Fitting a nanobody to a fungal crystallin-like domain

A surface that mixes exposed aromatic rings with charged and polar loops poses a chemical problem: a binder must cover the greasy parts without stranding polar groups away from water. The target here, a Streptomyces killer toxin-like beta/gamma crystallin domain-containing protein from Sordariomycetes, presented such a surface to a 120-residue nanobody.

Target sequence: MVRITAASVLAVAATYLQSVSAIKEIDLFSCFGDTQVGINKYFSLGTRAPTDSRVIFRCWADAGETNIDVGNVVTYNSGNNAGFLEYEPGDGWLYRHNFGKNVWNNTRNGKGWGAVVKIHIN

Starting nanobody: QVQLQESGGGLVQPGGSLRLSCTASESLGSLNSVGWYRQISGKERELVARILIKSGAADYSDSVKGRFTITRDNTKNTVYLQMNSLKRGDTAVYYCNAIIWDGGGVYVIWGQGTQVTVSS

Here is the predicted structure of the unmutated complex.
């Protein structure tokens, strides 16, 4: 975790500008096709639809970093990836959560991830 | 709704073996896959093994390859995790999950967990 001052922000911005991000969102059939033959390759976020007991997944392929706006996140699956996500759980604060490979996180009721606003895949 | 029940956890010495069971309340044929995950105290839940129900194809995390084997028995609606050569680092709560692919989304069911403790 990095404490950010004006000088630190400039250094961090320079670091981010040096990496060309290949990360992209992929369709659900591409994402969960690998689940049928083994471990997921892709990072995914699960959201709960308001009127449905099912968890709706969105998935990202390749390394890189992207800003997103995915609300009502109740779970993530890191697939074969390490990285971090940043999230706003609704208490007014932005948090960073680091993850390793092969993690399927399932947070308790009322403590979900809220809105995930950035993902970074190493 | 499908429910999963884990069993077979317990206390075992290093080098020992345990077999975990994950029994579904419906036919295994209604599931696309079943996986085992474990949560080591203070850590995130991590993949151990997963089996595709139709084909029987299995995949394992690197930390358990060669020591653990996942299998299924459709007649008993049960997926097994045979754990051999157990180490203290395998101490965790083990959870199974089931995935049903419906084309428009994923339906996921988790079990309640079973404790495995490897201690000398």

Residues were numbered sequentially along each chain, not by an antibody convention. Every structure, and every gain, loss or lack of change described here, was computed rather than measured.

In the starting model, the binder's Tyr37, Ile99, Val108 and Trp110 gathered around target Trp104, while its Arg45 and Leu47 formed backbone hydrogen bonds with target Trp104 and Asn102. The binder's CDR3 loop reached target Leu28, Phe29, Phe32, Phe57 and Arg54. All mutations were made in the binder, and each mutant was compared with the working design, the best found up to that point.

The first mutation, p.Leu52Arg, replaced a CDR2 leucine that lay against target Thr35, Gln36 and Val37. It was predicted to destabilize the complex greatly. No reliable binding arrangement emerged, perhaps because a long, charged side chain could not settle where a compact hydrocarbon had been.

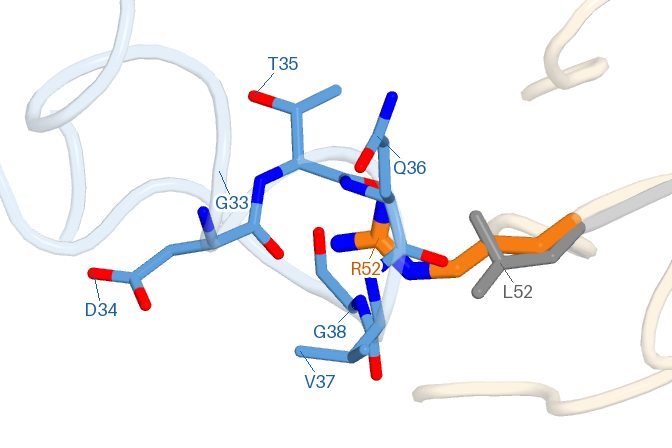
Position 52 in p.Leu52Arg near target Thr35, Gln36 and Val37, with the old side chain gray, the new one orange and target residues blue. Dashes in these pictures mark polar contacts in a single prediction; some don't hold up in repeat predictions, and the text doesn't count them.

In CDR3, p.Tyr107His exchanged a ring that rested on target Arg54 for a smaller one. The calculation strongly disfavored this mutant and could not place it with confidence. Histidine, being less electron-rich than tyrosine, may have made a poorer partner for the positive guanidinium group.

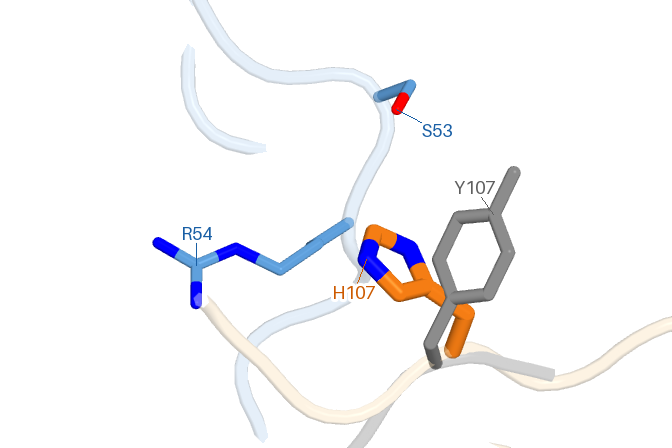
The p.Tyr107His mutation beside target Ser53 and Arg54.

The CDR1 asparagine changed by p.Asn32Thr had no consistent contact with the target. A large stabilization was predicted, and the mutant became the working design. The threonine sat against target Gly33 and Asp34, where its short, branched side chain probably fitted more snugly than the flexible amide.

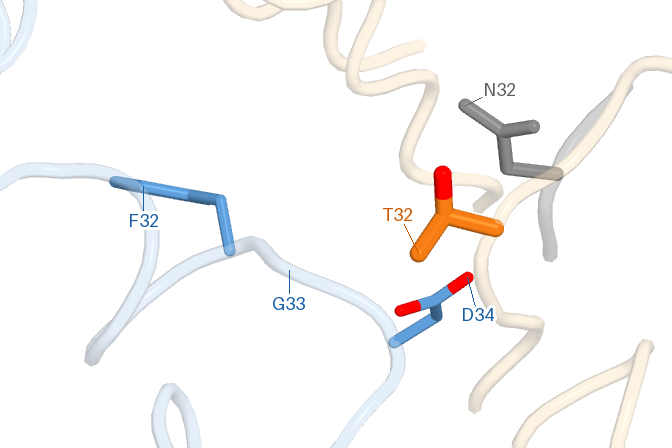
The p.Asn32Thr mutation with target Phe32, Gly33 and Asp34.

Next, p.Trp101Tyr altered the CDR3 residue that covered target Leu28, Phe29 and Phe32. The calculation favored the change, which was carried forward. Tyrosine kept all three contacts and added target Gly33, suggesting that a single ring could provide the aromatic surface while nestling closer to the loop.

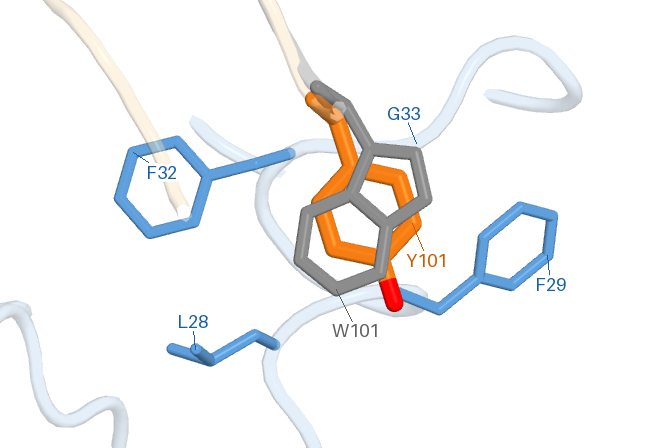
The p.Trp101Tyr mutation with target Leu28, Phe29, Phe32 and Gly33.

By the time of p.Tyr107Asp, the binder's Tyr107 no longer touched the target steadily. This mutation was predicted to stabilize the complex and joined the working design. The aspartate formed a salt bridge with target Arg54, the likely source of the gain. Elsewhere, the binder's Arg50, Leu52 and Asp59 left target Val37, its Leu52 gained target Thr35 and Ile39, and its Ala57 met target Gln36.

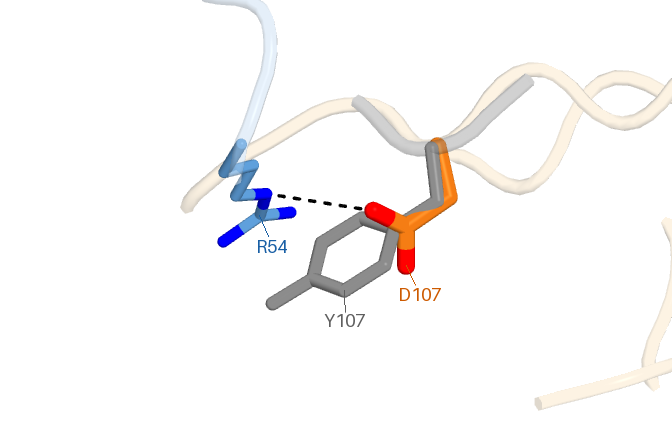
The p.Tyr107Asp mutation beside target Arg54.

With p.Leu52Val, a side chain now spanning target Asp34, Thr35, Gln36 and Ile39 was shortened by one carbon. The mutant was disfavored by the calculation. Valine only grazed target Thr35, and binder Ala57 lost target Gln36. Hydrophobicity without the reach of leucine was apparently insufficient.

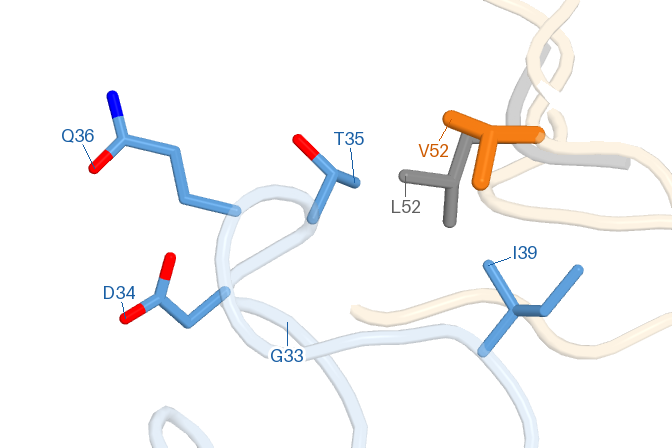
The p.Leu52Val mutation with target Asp34, Thr35, Gln36 and Ile39.

The mutation p.Tyr101Leu removed the ring that, in the working design, contacted target Leu28, Phe29 and Gly33. It was predicted to destabilize the complex. Leucine held the first two partners but missed the glycine, while binder Leu52 and Ala57 lost target Gln36 and binder Val106 lost target Leu28. An aliphatic group seemed to cover this patch less fully than a flat ring.

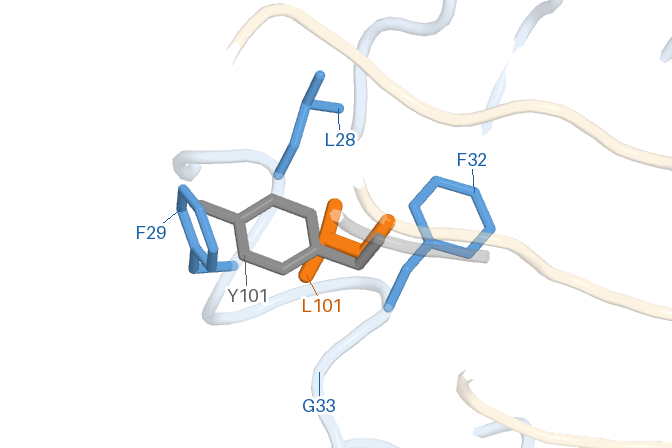
The p.Tyr101Leu mutation with target Leu28, Phe29, Phe32 and Gly33.

The binder's Asp102, by now only brushing target Arg54, lost its side chain in p.Asp102Gly. The predicted destabilization was large, and the mutant had no dependable docked position. So light a contact hardly explained this, although losing a negative charge near the arginine or loosening CDR3 could have contributed.

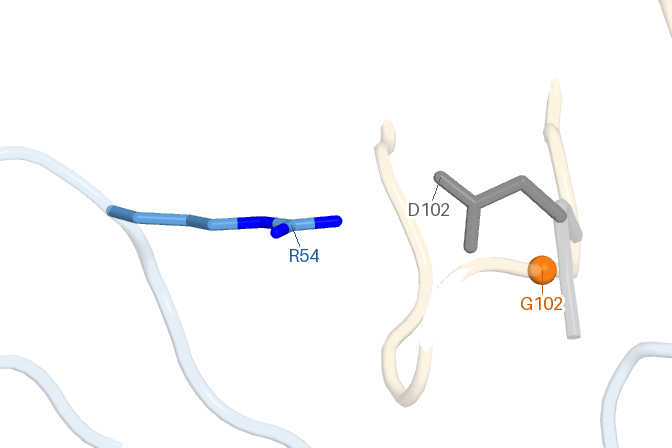
The p.Asp102Gly mutation near target Arg54.

In p.Tyr101Asp, a carboxylate replaced the ring lying on target Leu28, Phe29 and Gly33. This mutant was heavily disfavored by the calculation, and its placement was uncertain. A small charged group would be expected to cover little of the hydrophobic patch and to pay dearly for shedding water there.

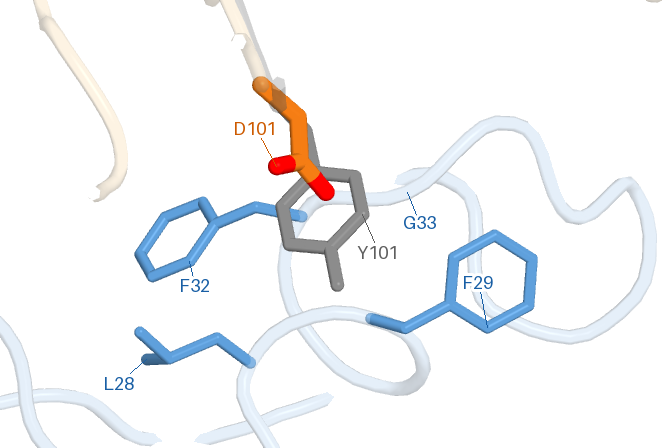
The p.Tyr101Asp mutation with target Leu28, Phe29, Phe32 and Gly33.

A neutral, polar side chain was introduced by p.Asp102Ser, at the aspartate that lightly touched target Arg54. The calculation strongly disfavored it. Serine still skimmed the arginine, and binder Asp59 lost target Ile39. Since serine and glycine both fared badly, the carboxylate itself probably mattered, through longer-range attraction or by shaping the loop.

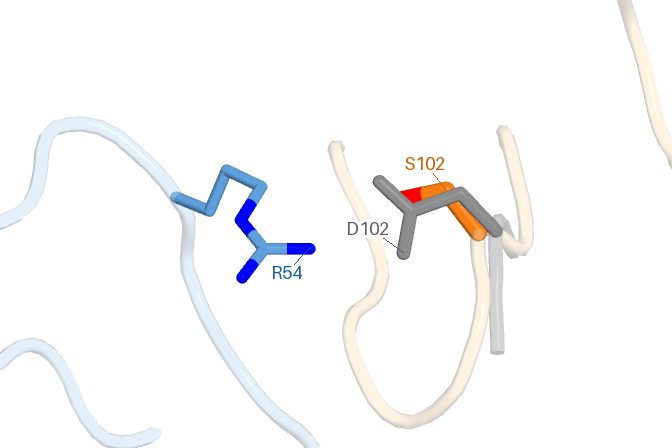
The p.Asp102Ser mutation near target Arg54.

In CDR2, p.Ser55Gln lengthened a residue that made marginal contact with target Asp34. The complex was predicted to be much less stable. Glutamine found no lasting partner and the binder shifted, separating its Ala57 from target Gln36 and its Tyr101 from target Gly33. The longer side chain may not have fitted the original arrangement.

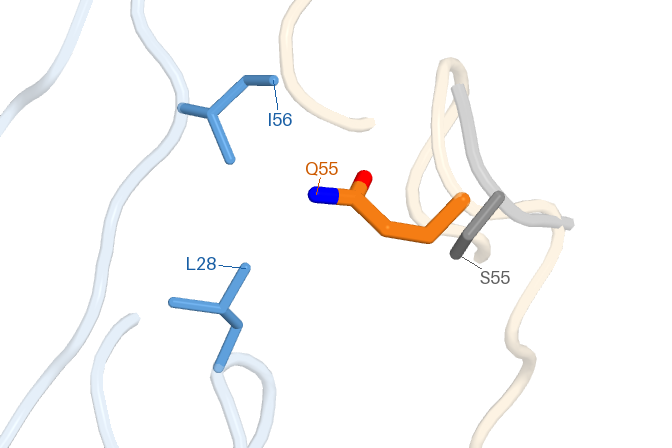
The p.Ser55Gln mutation with target Leu28 and Ile56.

The mutation p.Ile51Pro changed a CDR2 residue with no steady target contact. It was disfavored by the calculation. Proline made no such contact either, but its neighbors rearranged: binder Arg45 gained hydrogen bonds to target Trp104 and Asn106, and binder Arg50 met target Asn40, whereas binder Thr32 and Leu52 lost target Asp34 and binder Leu47 lost target Asn40. Proline's constrained backbone probably distorted the support for CDR2.

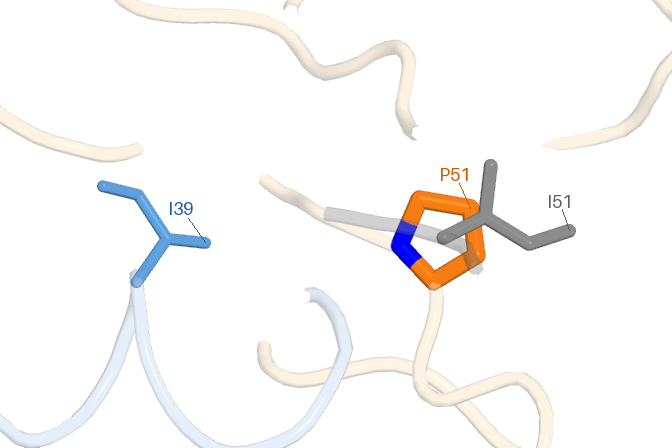
The p.Ile51Pro mutation near target Ile39.

An aromatic ring entered through p.Ile99Phe, where isoleucine had touched both Phe32 and Trp104 of the target. The calculation predicted a large destabilization and yielded no trustworthy arrangement. The space beside the two target rings was plausibly too tight for a third.

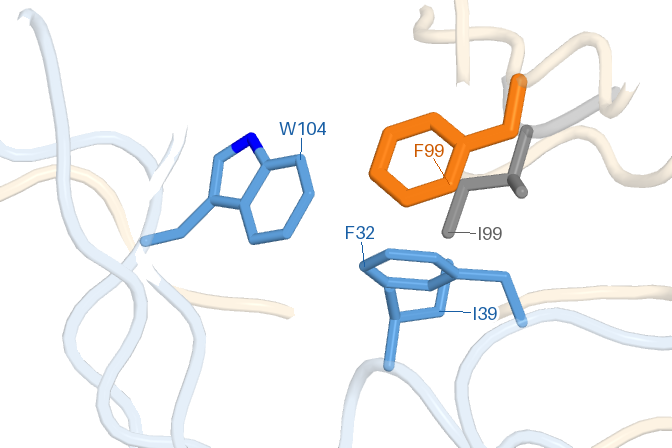
The p.Ile99Phe mutation with target Phe32, Ile39 and Trp104.

One carbon was added by p.Val106Ile to a CDR3 residue seated against target Leu28, Phe32 and Phe57. This mutant was strongly disfavored. Isoleucine retained all three partners, but binder Thr32, Leu52 and Ala57 lost target Gly33, Thr35 and Gln36, respectively. The extra bulk may have levered the other loops away.

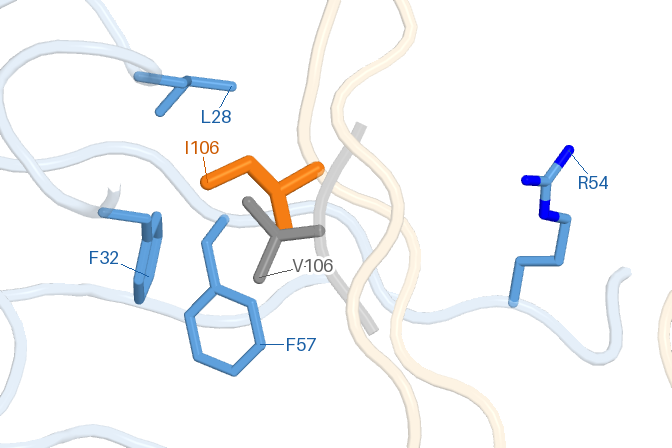
The p.Val106Ile mutation with target Leu28, Phe32, Arg54 and Phe57.

At the same valine, with the same three partners, p.Val106Leu added a carbon and moved the branch point outward. Here too the predicted loss of stability was large. Leucine kept the two phenylalanines but missed target Leu28, while binder Leu52 and Asp59 lost target Ile39 and binder Ala57 lost target Gln36. Both enlargements pointed to a site already filled by valine.

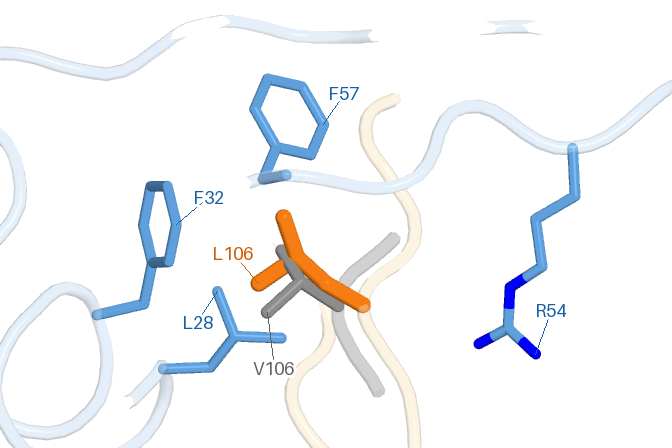
The p.Val106Leu mutation with target Leu28, Phe32, Arg54 and Phe57.

The mutation p.Leu52Asn put an amide of similar size in place of the leucine touching target Asp34, Thr35, Gln36 and Ile39. It was predicted to destabilize the complex. Asparagine touched target Thr35 and hydrogen-bonded to the backbone of target Asp34, and binder Ser55 bonded to the backbone of target Thr35. However, binder Thr32 lost target Asp34 and binder Ala57 lost target Gln36. The new bonds apparently did not repay the loss of leucine's broader packing.

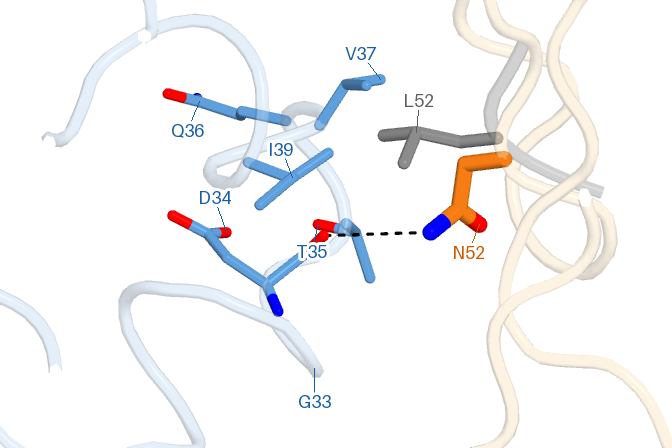
The p.Leu52Asn mutation with target Asp34, Thr35, Gln36 and Ile39.

With p.Tyr101Thr, a short, branched alcohol took over from the ring against target Leu28, Phe29 and Gly33. The calculation disfavored it by a wide margin and left the binder's position unresolved. Threonine was probably too small and polar, consistent with a preference for aromatic residues here, then leucine, then small polar groups.

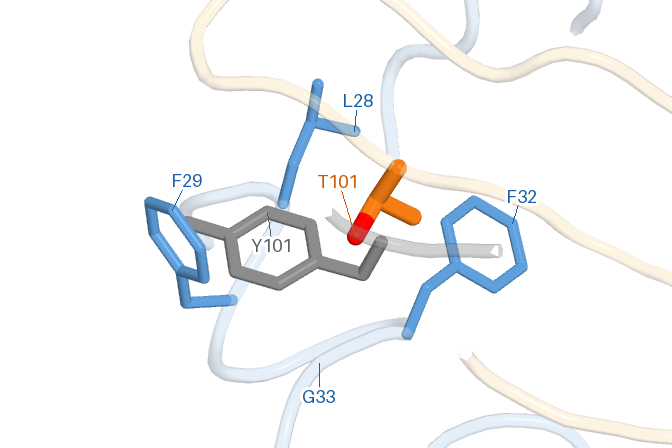
The p.Tyr101Thr mutation with target Leu28, Phe29, Phe32 and Gly33.

In p.Ala58Val, a CDR2 alanine that just reached target Ile39 was enlarged. Predicted stability was essentially unchanged, and the working design was retained. Valine touched the isoleucine just as lightly, so its added carbons seemed to contribute little to the interface.

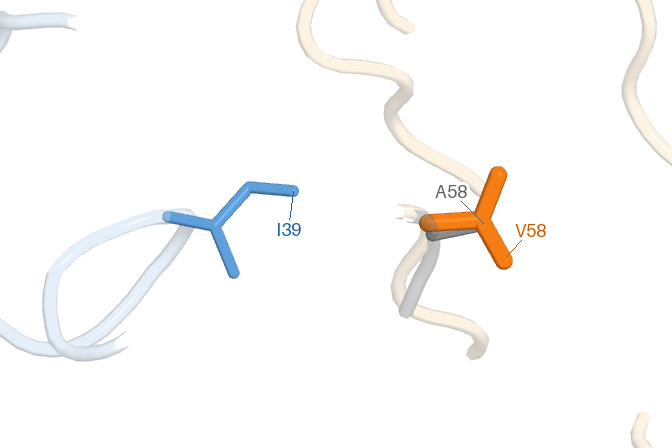
The p.Ala58Val mutation near target Ile39.

The best design overall was therefore p.Asn32Thr + p.Trp101Tyr + p.Tyr107Asp. The calculation favored it strongly over the starting nanobody and modelled its interface with confidence.

Final nanobody: QVQLQESGGGLVQPGGSLRLSCTASESLGSLTSVGWYRQISGKERELVARILIKSGAADYSDSVKGRFTITRDNTKNTVYLQMNSLKRGDTAVYYCNAIIYDGGGVDVIWGQGTQVTVSS

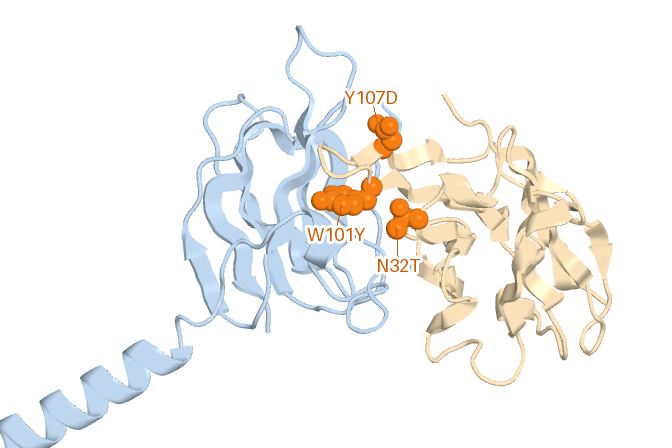
The whole final complex, with the target pale blue, the binder pale orange and the side chains that differ from the start as orange spheres.

For this target, the predictions favored closely fitted hydrophobic contacts bordered by acidic residues. Target Trp104 was enclosed by binder Tyr37, Ile99, Val108 and Trp110, beside backbone hydrogen bonds from binder Arg45 and Leu47, although of these only position 99 was varied. The target patch of Leu28, Phe29, Phe32 and Phe57 was best served by an aromatic ring at binder position 101, preferably tyrosine, and by valine at 106. Target Arg54 favored aspartate at binder position 107 for a salt bridge, with another retained nearby at 102. The target loop from Gly33 to Ile39 favored threonine at binder position 32 and leucine at 52.

The predictions argued against extra bulk at binder positions 55, 99 and 106, small polar groups at 101, shorter or polar replacements at 52, histidine at 107, proline at 51 and removal of the charge at 102. They favored side chains that filled their own sites while leaving the neighboring loops seated on the target.